The target is UPF0102 protein CLV25_10525 from Rikenellaceae: MNELGAKGEELAILYLRTNGFKVLFTNWRYGHKEVDIIAEKNNVLHFVEVKARSQFYLDEPKLAVVRKKQNNIIIAADAFMQQRNDGREASFDIVSIVFYKNHHELEFIENAFEPNF

The starting binder is a 121-residue nanobody (VHH): QVQLVESGGGSVQAGGSLRLSCAASGVTSLIRVDGWFRQAPGKQREFVAAINIRTGDTYYADSVKGRFTITRDNAKNTMYLQMDSLKPEDTAVYYCNAFVIRSPTKATIYWGQGTQVTVSS

This is the structural model for those sequences.
Amino acid sequence: MNELGAKGEELAILYLRTNGFKVLFTNWRYGHKEVDIIAEKNNVLHFVEVKARSQFYLDEPKLAVVRKKQNNIIIAADAFMQQRNDGREASFDIVSIVFYKNHHELEFIENAFEPNF
Amino acid sequence: QVQLVESGGGSVQAGGSLRLSCAASGVTSLIRVDGWFRQAPGKQREFVAAINIRTGDTYYADSVKGRFTITRDNAKNTMYLQMDSLKPEDTAVYYCNAFVIRSPTKATIYWGQGTQVTVSS
């Protein structure tokens, strides 16, 4: 994990905890697929992707690449829940952090994507 | 303009104590979380401790629980980190930060410039 991504993950974890989430796992892997943060709140499992960007990084990935990454997270989440026989509802969230020179902006986007089966 | 200024860093022998301060100006919101992160040479920045200004709830990294105490003086808009039983692995630049809550889903994060803590064996 690069320095910007690691810094972003630490900020996201603090945000979630102070907003009533219980962080269960970080960087949870299923094969080569990874979920950045797995947390729970109000009997819902949250599978959280952390997107950390500099204000100078303007390139956006193509939609097909974004959807493939999201599908990998959904597959990993399904495996996580099946391994634990966990029947709770799942939410797929994004914590977006933009790093500026003198401050950073964080946005939490709950239910940012969903299975497209 | 928001400004966070750390002080209290220095050198101490293992087993010793230091007290860090973070004075905030330009931010008066009580809907925020103030905290400390640290970064050792060649390592990634890591969470140390935080305090929710509105509720008084505190949070600690496992590596510092029982040794470090975070407190707040609301009148001075100043946060403190009491560091006891210091170990060489606590050697790092310590940064204070503030998570200013803008809405249930948005926050702005500000950082100080850092203060060096060195613990010699």

The site combines a helical face, which presents target Leu11, Leu14, Tyr15 and Thr18, with a strand running from target His104 to Phe108. The binder's CDR3 pairs with that strand through backbone hydrogen bonds, while side chains from its framework and all three CDRs cover the helix. Numbering is sequential along each chain and follows no antibody scheme.

All structures here are computed models, so every effect on binding is a prediction rather than a measurement. Each trial makes one swap in the parent sequence, meaning the best binder so far, and is compared with it.

## Trial 1: p.Asn52Gln

Binder Asn52, in CDR2, has no steady contact with the target. With glutamine there, the design ranks higher and becomes the parent sequence. Gln52 just grazes target Thr18. Its extra methylene may bring the amide within reach of the helix, though so faint a contact explains little.

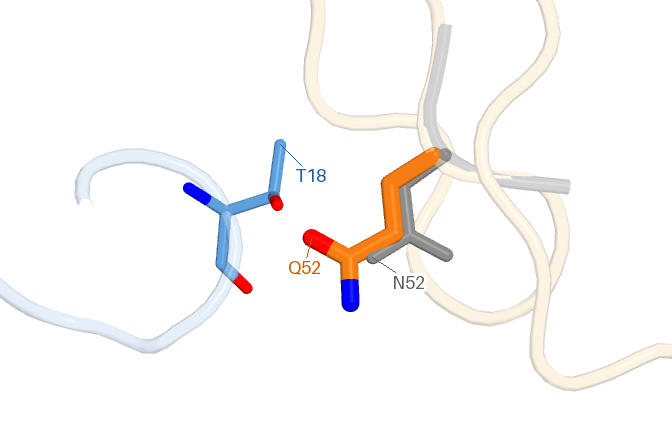
The p.Asn52Gln swap near target Thr18, with the old side chain in gray, the new one in orange and the target in blue. The close-ups each come from a single predicted structure, whose polar contacts are dashed; the text counts only contacts that most of the models share.

## Trial 2: p.Tyr59His

Histidine replaces CDR2 Tyr59, which rests against target Thr18. The variant scores far below the parent sequence. Its position on the target is too uncertain for contacts to be assigned, but a smaller, more polar ring may cover the threonine less well.

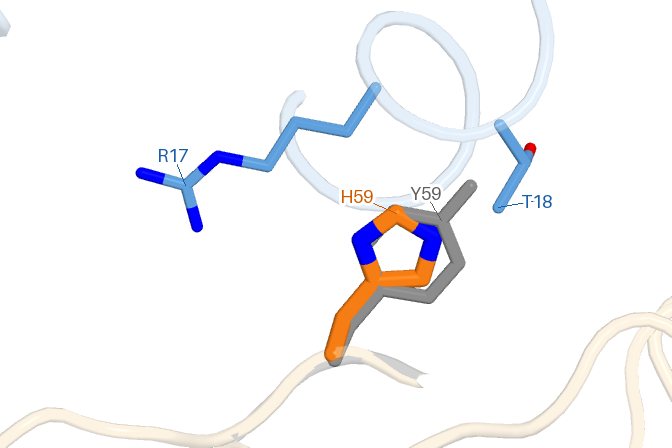
The p.Tyr59His swap with target Arg17 and Thr18.

## Trial 3: p.Lys106Asp

This swap reverses the charge of CDR3 Lys106, which lies against target Glu107. The design is predicted to bind far worse, and no reliable bound arrangement emerges. A likely cause is repulsion between the new carboxylate and a target strand that already carries Glu105 and Glu107.

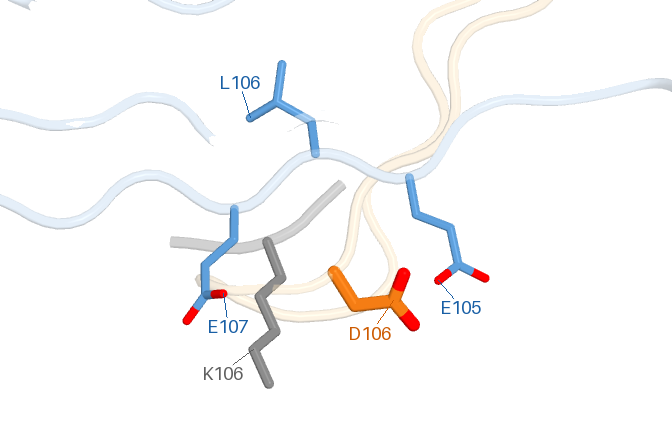
The p.Lys106Asp swap beside target Glu105, Leu106 and Glu107.

## Trial 4: p.Val33Gly

Binder Val33, in CDR1, contacts target Thr18, and glycine removes its side chain. The result ranks far lower. Gly33 hardly reaches Thr18, and although binder Gln52 now settles against that residue, binder Tyr59 loses its contact there. The hydrogen bond from the backbone of binder Pro104 to target Tyr15 also disappears, suggesting that valine helps seat more of the interface than it touches.

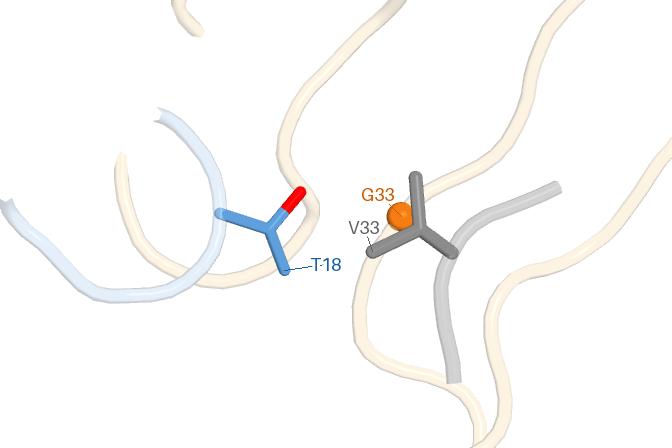
The p.Val33Gly swap next to target Thr18.

## Trial 5: p.Ala107Met

Methionine takes the place of CDR3 Ala107, whose backbone hydrogen-bonds to that of target Leu106. This design scores below the parent sequence. Met107 keeps the bond and adds contacts with target Tyr15 and Leu106. Fitting a long, flexible chain beside the paired strands may cost more than those contacts return.

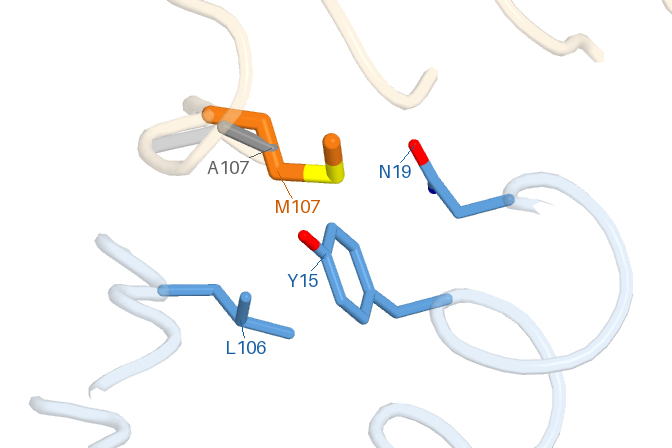
The p.Ala107Met swap with target Tyr15, Asn19 and Leu106.

## Trial 6: p.Thr105Leu

Binder Thr105, in CDR3, pairs backbone to backbone with target Phe108. The leucine variant is predicted to bind worse, although it retains the hydrogen bond and also leans on Phe108. Threonine branches at its β-carbon, which favors an extended backbone, and leucine may support that shape less well.

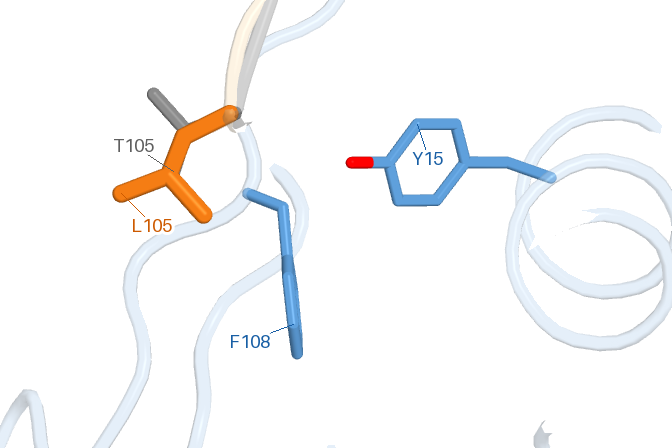
The p.Thr105Leu swap with target Tyr15 and Phe108.

## Trial 7: p.Val33Asn

Binder Val33, in contact with target Thr18, is exchanged for asparagine. The design ranks far lower and cannot be placed on the target with confidence. An amide prefers water or hydrogen-bond partners, so it is probably a poor substitute for valine's compact nonpolar surface.

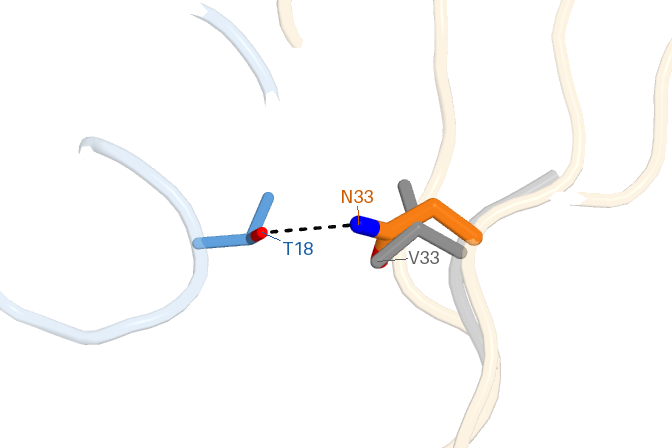
The p.Val33Asn swap beside target Thr18.

## Trial 8: p.Ile109Met

CDR3 Ile109 sits among target Leu11, His104 and Leu106, and its backbone bonds to that of His104. Methionine here scores far below the parent sequence, leaving the complex poorly defined. Both residues are hydrophobic and similar in size, so isoleucine's branched shape seems to matter where helix and strand meet.

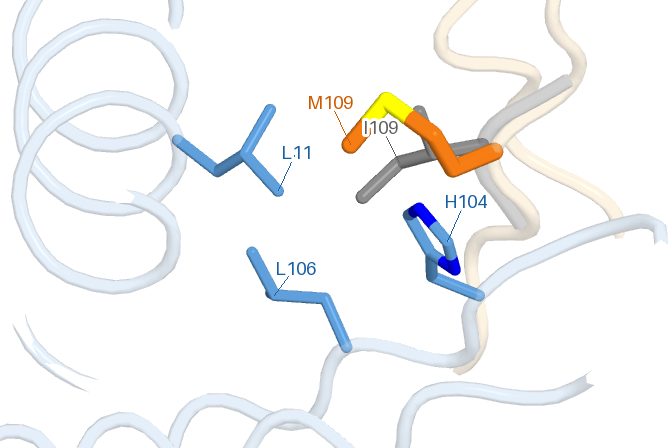
The p.Ile109Met variant laid onto the parent sequence's pose, with target Leu11, His104 and Leu106.

## Trial 9: p.Ala107Phe

This swap adds a phenyl ring to binder Ala107, the backbone partner of target Leu106. Predicted binding is far worse, and the model finds no dependable fit. The rigid ring plausibly needs more room than target Tyr15 and Leu106 leave.

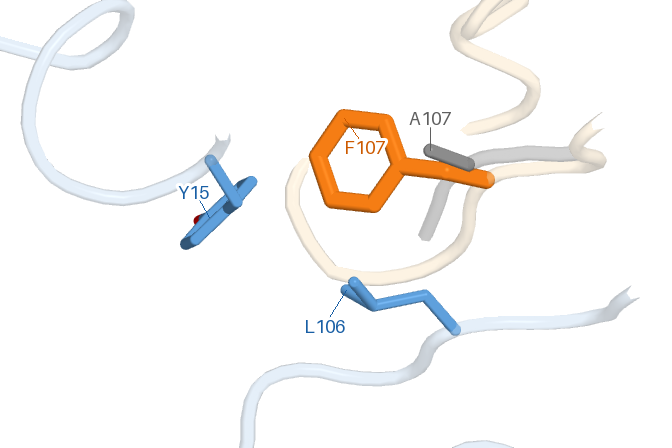
The p.Ala107Phe swap with target Tyr15 and Leu106.

## Trial 10: p.Val33Tyr

Tyrosine replaces binder Val33 at its contact with target Thr18. The variant ranks far lower, with no trustworthy placement. Crowding against the helix is a likely cause. Together with glycine and asparagine, this points to a position that needs a modest nonpolar side chain.

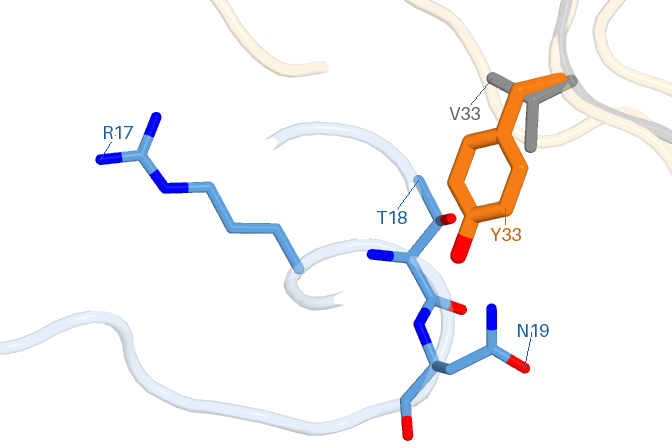
The p.Val33Tyr variant overlaid on the parent sequence's pose, with target Arg17, Thr18 and Asn19.

## Trial 11: p.Tyr110Ser

Binder Tyr110, at the end of CDR3, lies against target His103. With serine instead, the design scores far below the parent sequence, and its bound geometry is uncertain. Serine keeps a hydroxyl but lacks the ring, whose broad surface probably secures this end of the strand pairing.

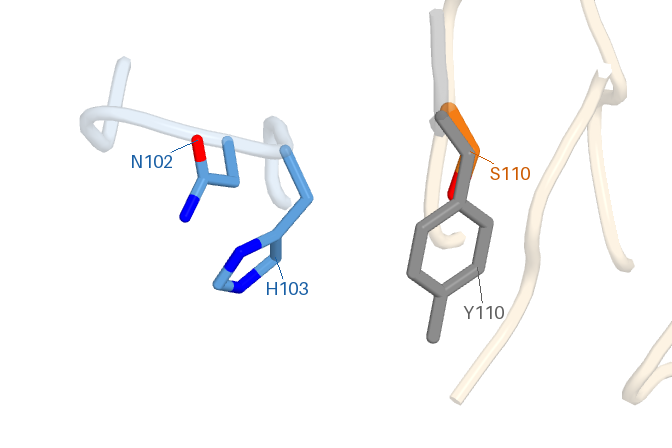
The p.Tyr110Ser swap near target Asn102 and His103.

## Trial 12: p.Tyr59Leu

Leucine stands in for binder Tyr59, which covers target Thr18. The design is predicted to bind far worse and yields no convincing complex. Since neither histidine nor leucine can replace it, tyrosine may contribute a combination of reach, flat surface and hydroxyl.

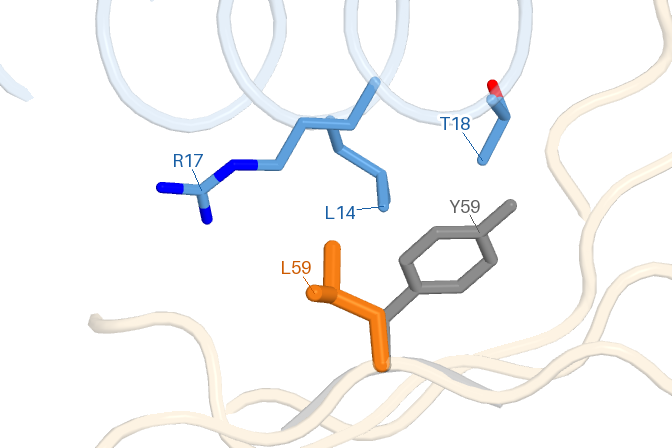
The p.Tyr59Leu variant superposed on the parent sequence's pose, with target Leu14, Arg17 and Thr18.

## Trial 13: p.Ile109Ser

Binder Ile109, nestled against target Leu11, His104 and Leu106, becomes serine. This variant ranks far lower, and its contacts cannot be read reliably. A small polar group would probably leave the two target leucines poorly covered, even though its backbone could in principle still pair.

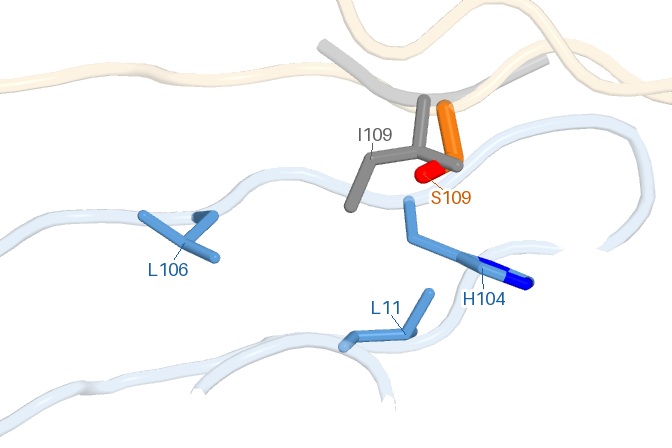
The p.Ile109Ser variant laid onto the parent sequence's pose, with target Leu11, His104 and Leu106.

## Trial 14: p.Ala107Val

Valine adds two methyl groups to binder Ala107, which shares a backbone hydrogen bond with target Leu106. The design scores far above the parent sequence and takes its place. Val107 preserves the bond and meets target Tyr15. Elsewhere, binder Thr105 now rests on target Phe108, and binder Arg45 is no longer near the like charge of target Lys7.

Methionine also reaches Tyr15, so that contact alone does not explain the gain. Valine probably succeeds because it is short and β-branched, filling the space while favoring strand geometry.

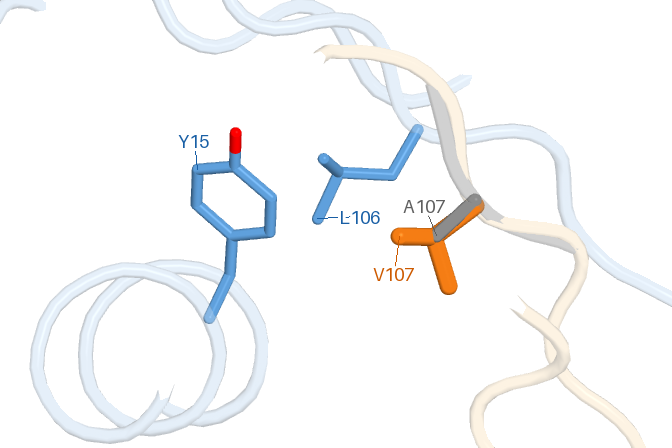
The p.Ala107Val swap with target Tyr15 and Leu106.

## Trial 15: p.Ile101Tyr

CDR3 Ile101 makes no lasting contact with the target. Tyrosine at this position ranks higher, and the swap is carried forward. Tyr101 lies against target Tyr15 and hydrogen-bonds to target Asn19. Its longer reach appears to put both a ring and a hydroxyl where the helix offers matching partners.

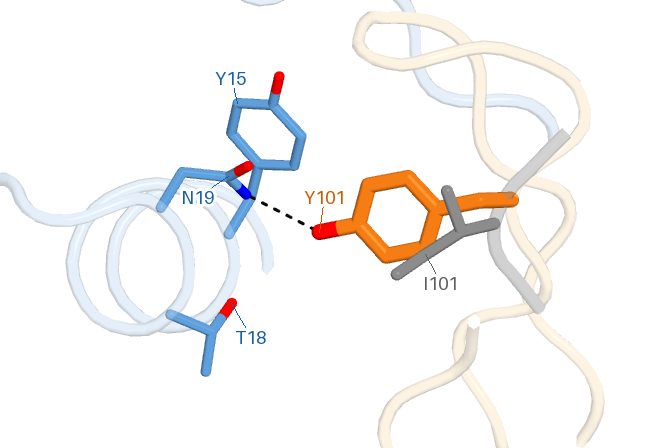
The p.Ile101Tyr swap with target Tyr15, Thr18 and Asn19.

## Trial 16: p.Lys106Asn

Neutral asparagine replaces binder Lys106 alongside target Glu107. The variant scores about level with the parent sequence, which is retained. Asn106 keeps the contact with Glu107. A positive charge thus seems dispensable, and the aspartate result more likely reflects the negative charge it introduces.

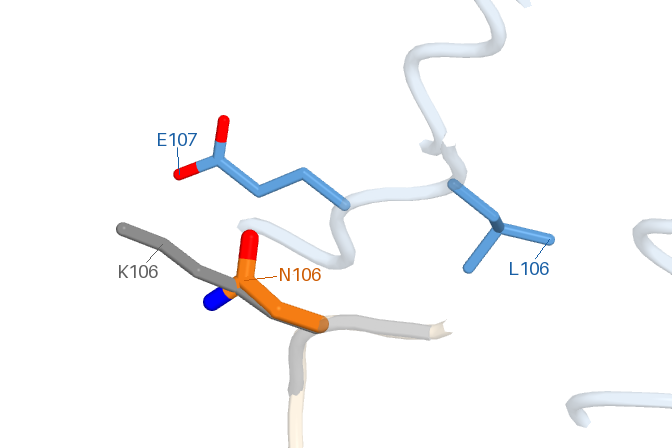
The p.Lys106Asn swap beside target Leu106 and Glu107.

## Trial 17: p.Asn97Ala

Binder Asn97, at the base of CDR3, only brushes target Leu11. Trimming it to alanine leaves the ranking essentially unchanged, and the parent sequence stays. Ala97 has no steady target contact, while binder Phe99 loses its packing against target Tyr15, as does binder Ile109 against target His104. The contacts do not explain why these losses cost so little.

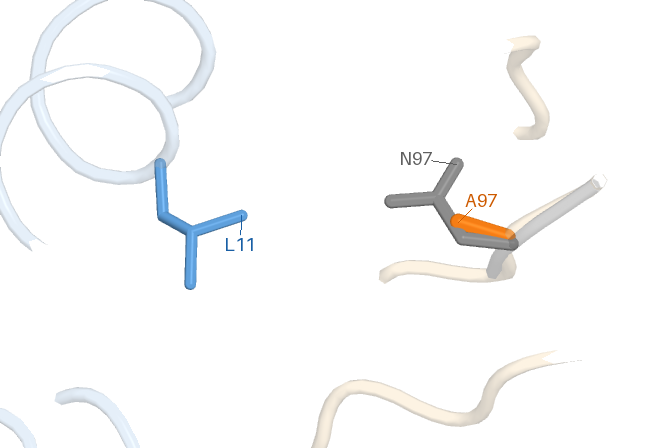
The p.Asn97Ala swap near target Leu11.

## The resulting design

The best design overall is: QVQLVESGGGSVQAGGSLRLSCAASGVTSLIRVDGWFRQAPGKQREFVAAIQIRTGDTYYADSVKGRFTITRDNAKNTMYLQMDSLKPEDTAVYYCNAFVYRSPTKVTIYWGQGTQVTVSS

It carries p.Asn52Gln + p.Ile101Tyr + p.Ala107Val, ranks far higher than the starting nanobody, and has a confidently predicted interface. In this model binder Val107 contacts both target Tyr15 and Leu106. Binder Arg45 is again close to target Lys7, so their separation is not a lasting feature.

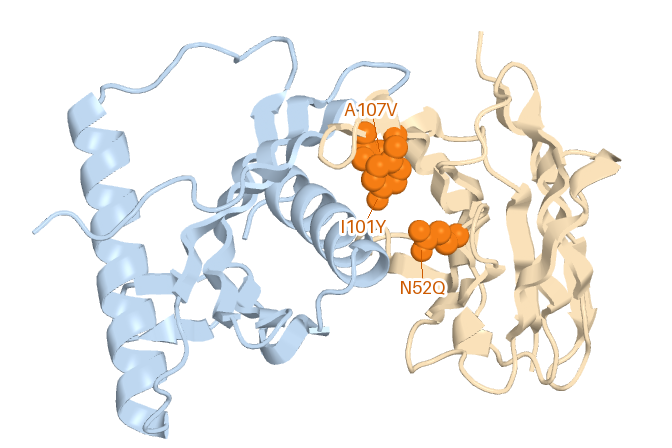
The whole final complex, with the target in pale blue, the binder in pale orange and the side chains from p.Asn52Gln + p.Ile101Tyr + p.Ala107Val as orange spheres.

## What this target wants from a binder

The predictions favor a CDR3 that pairs with the target strand through binder positions 105, 107 and 109, each with a β-branched side chain: threonine, valine and isoleucine, respectively. Binder Tyr110 covers target His103 at one end, while binder position 106 accepts lysine or neutral asparagine.

On the helix, the models favor binder Val33 and Tyr59 against target Thr18, glutamine nearby at binder position 52, and binder Tyr101 reaching target Tyr15 and Asn19. Binder Phe37, Phe47, Phe99 and Trp111 cover the nonpolar patch around target Leu11 and Leu14, though no swap tests them.

In the binder, the predictions argue against a negative charge at 106, leucine at 105, long or bulky residues at 107, and methionine or serine at 109. They also disfavor giving up the tyrosines at 59 and 110, or making position 33 tiny, polar or large. Along the paired strand, side-chain shape appears to matter more than added contact.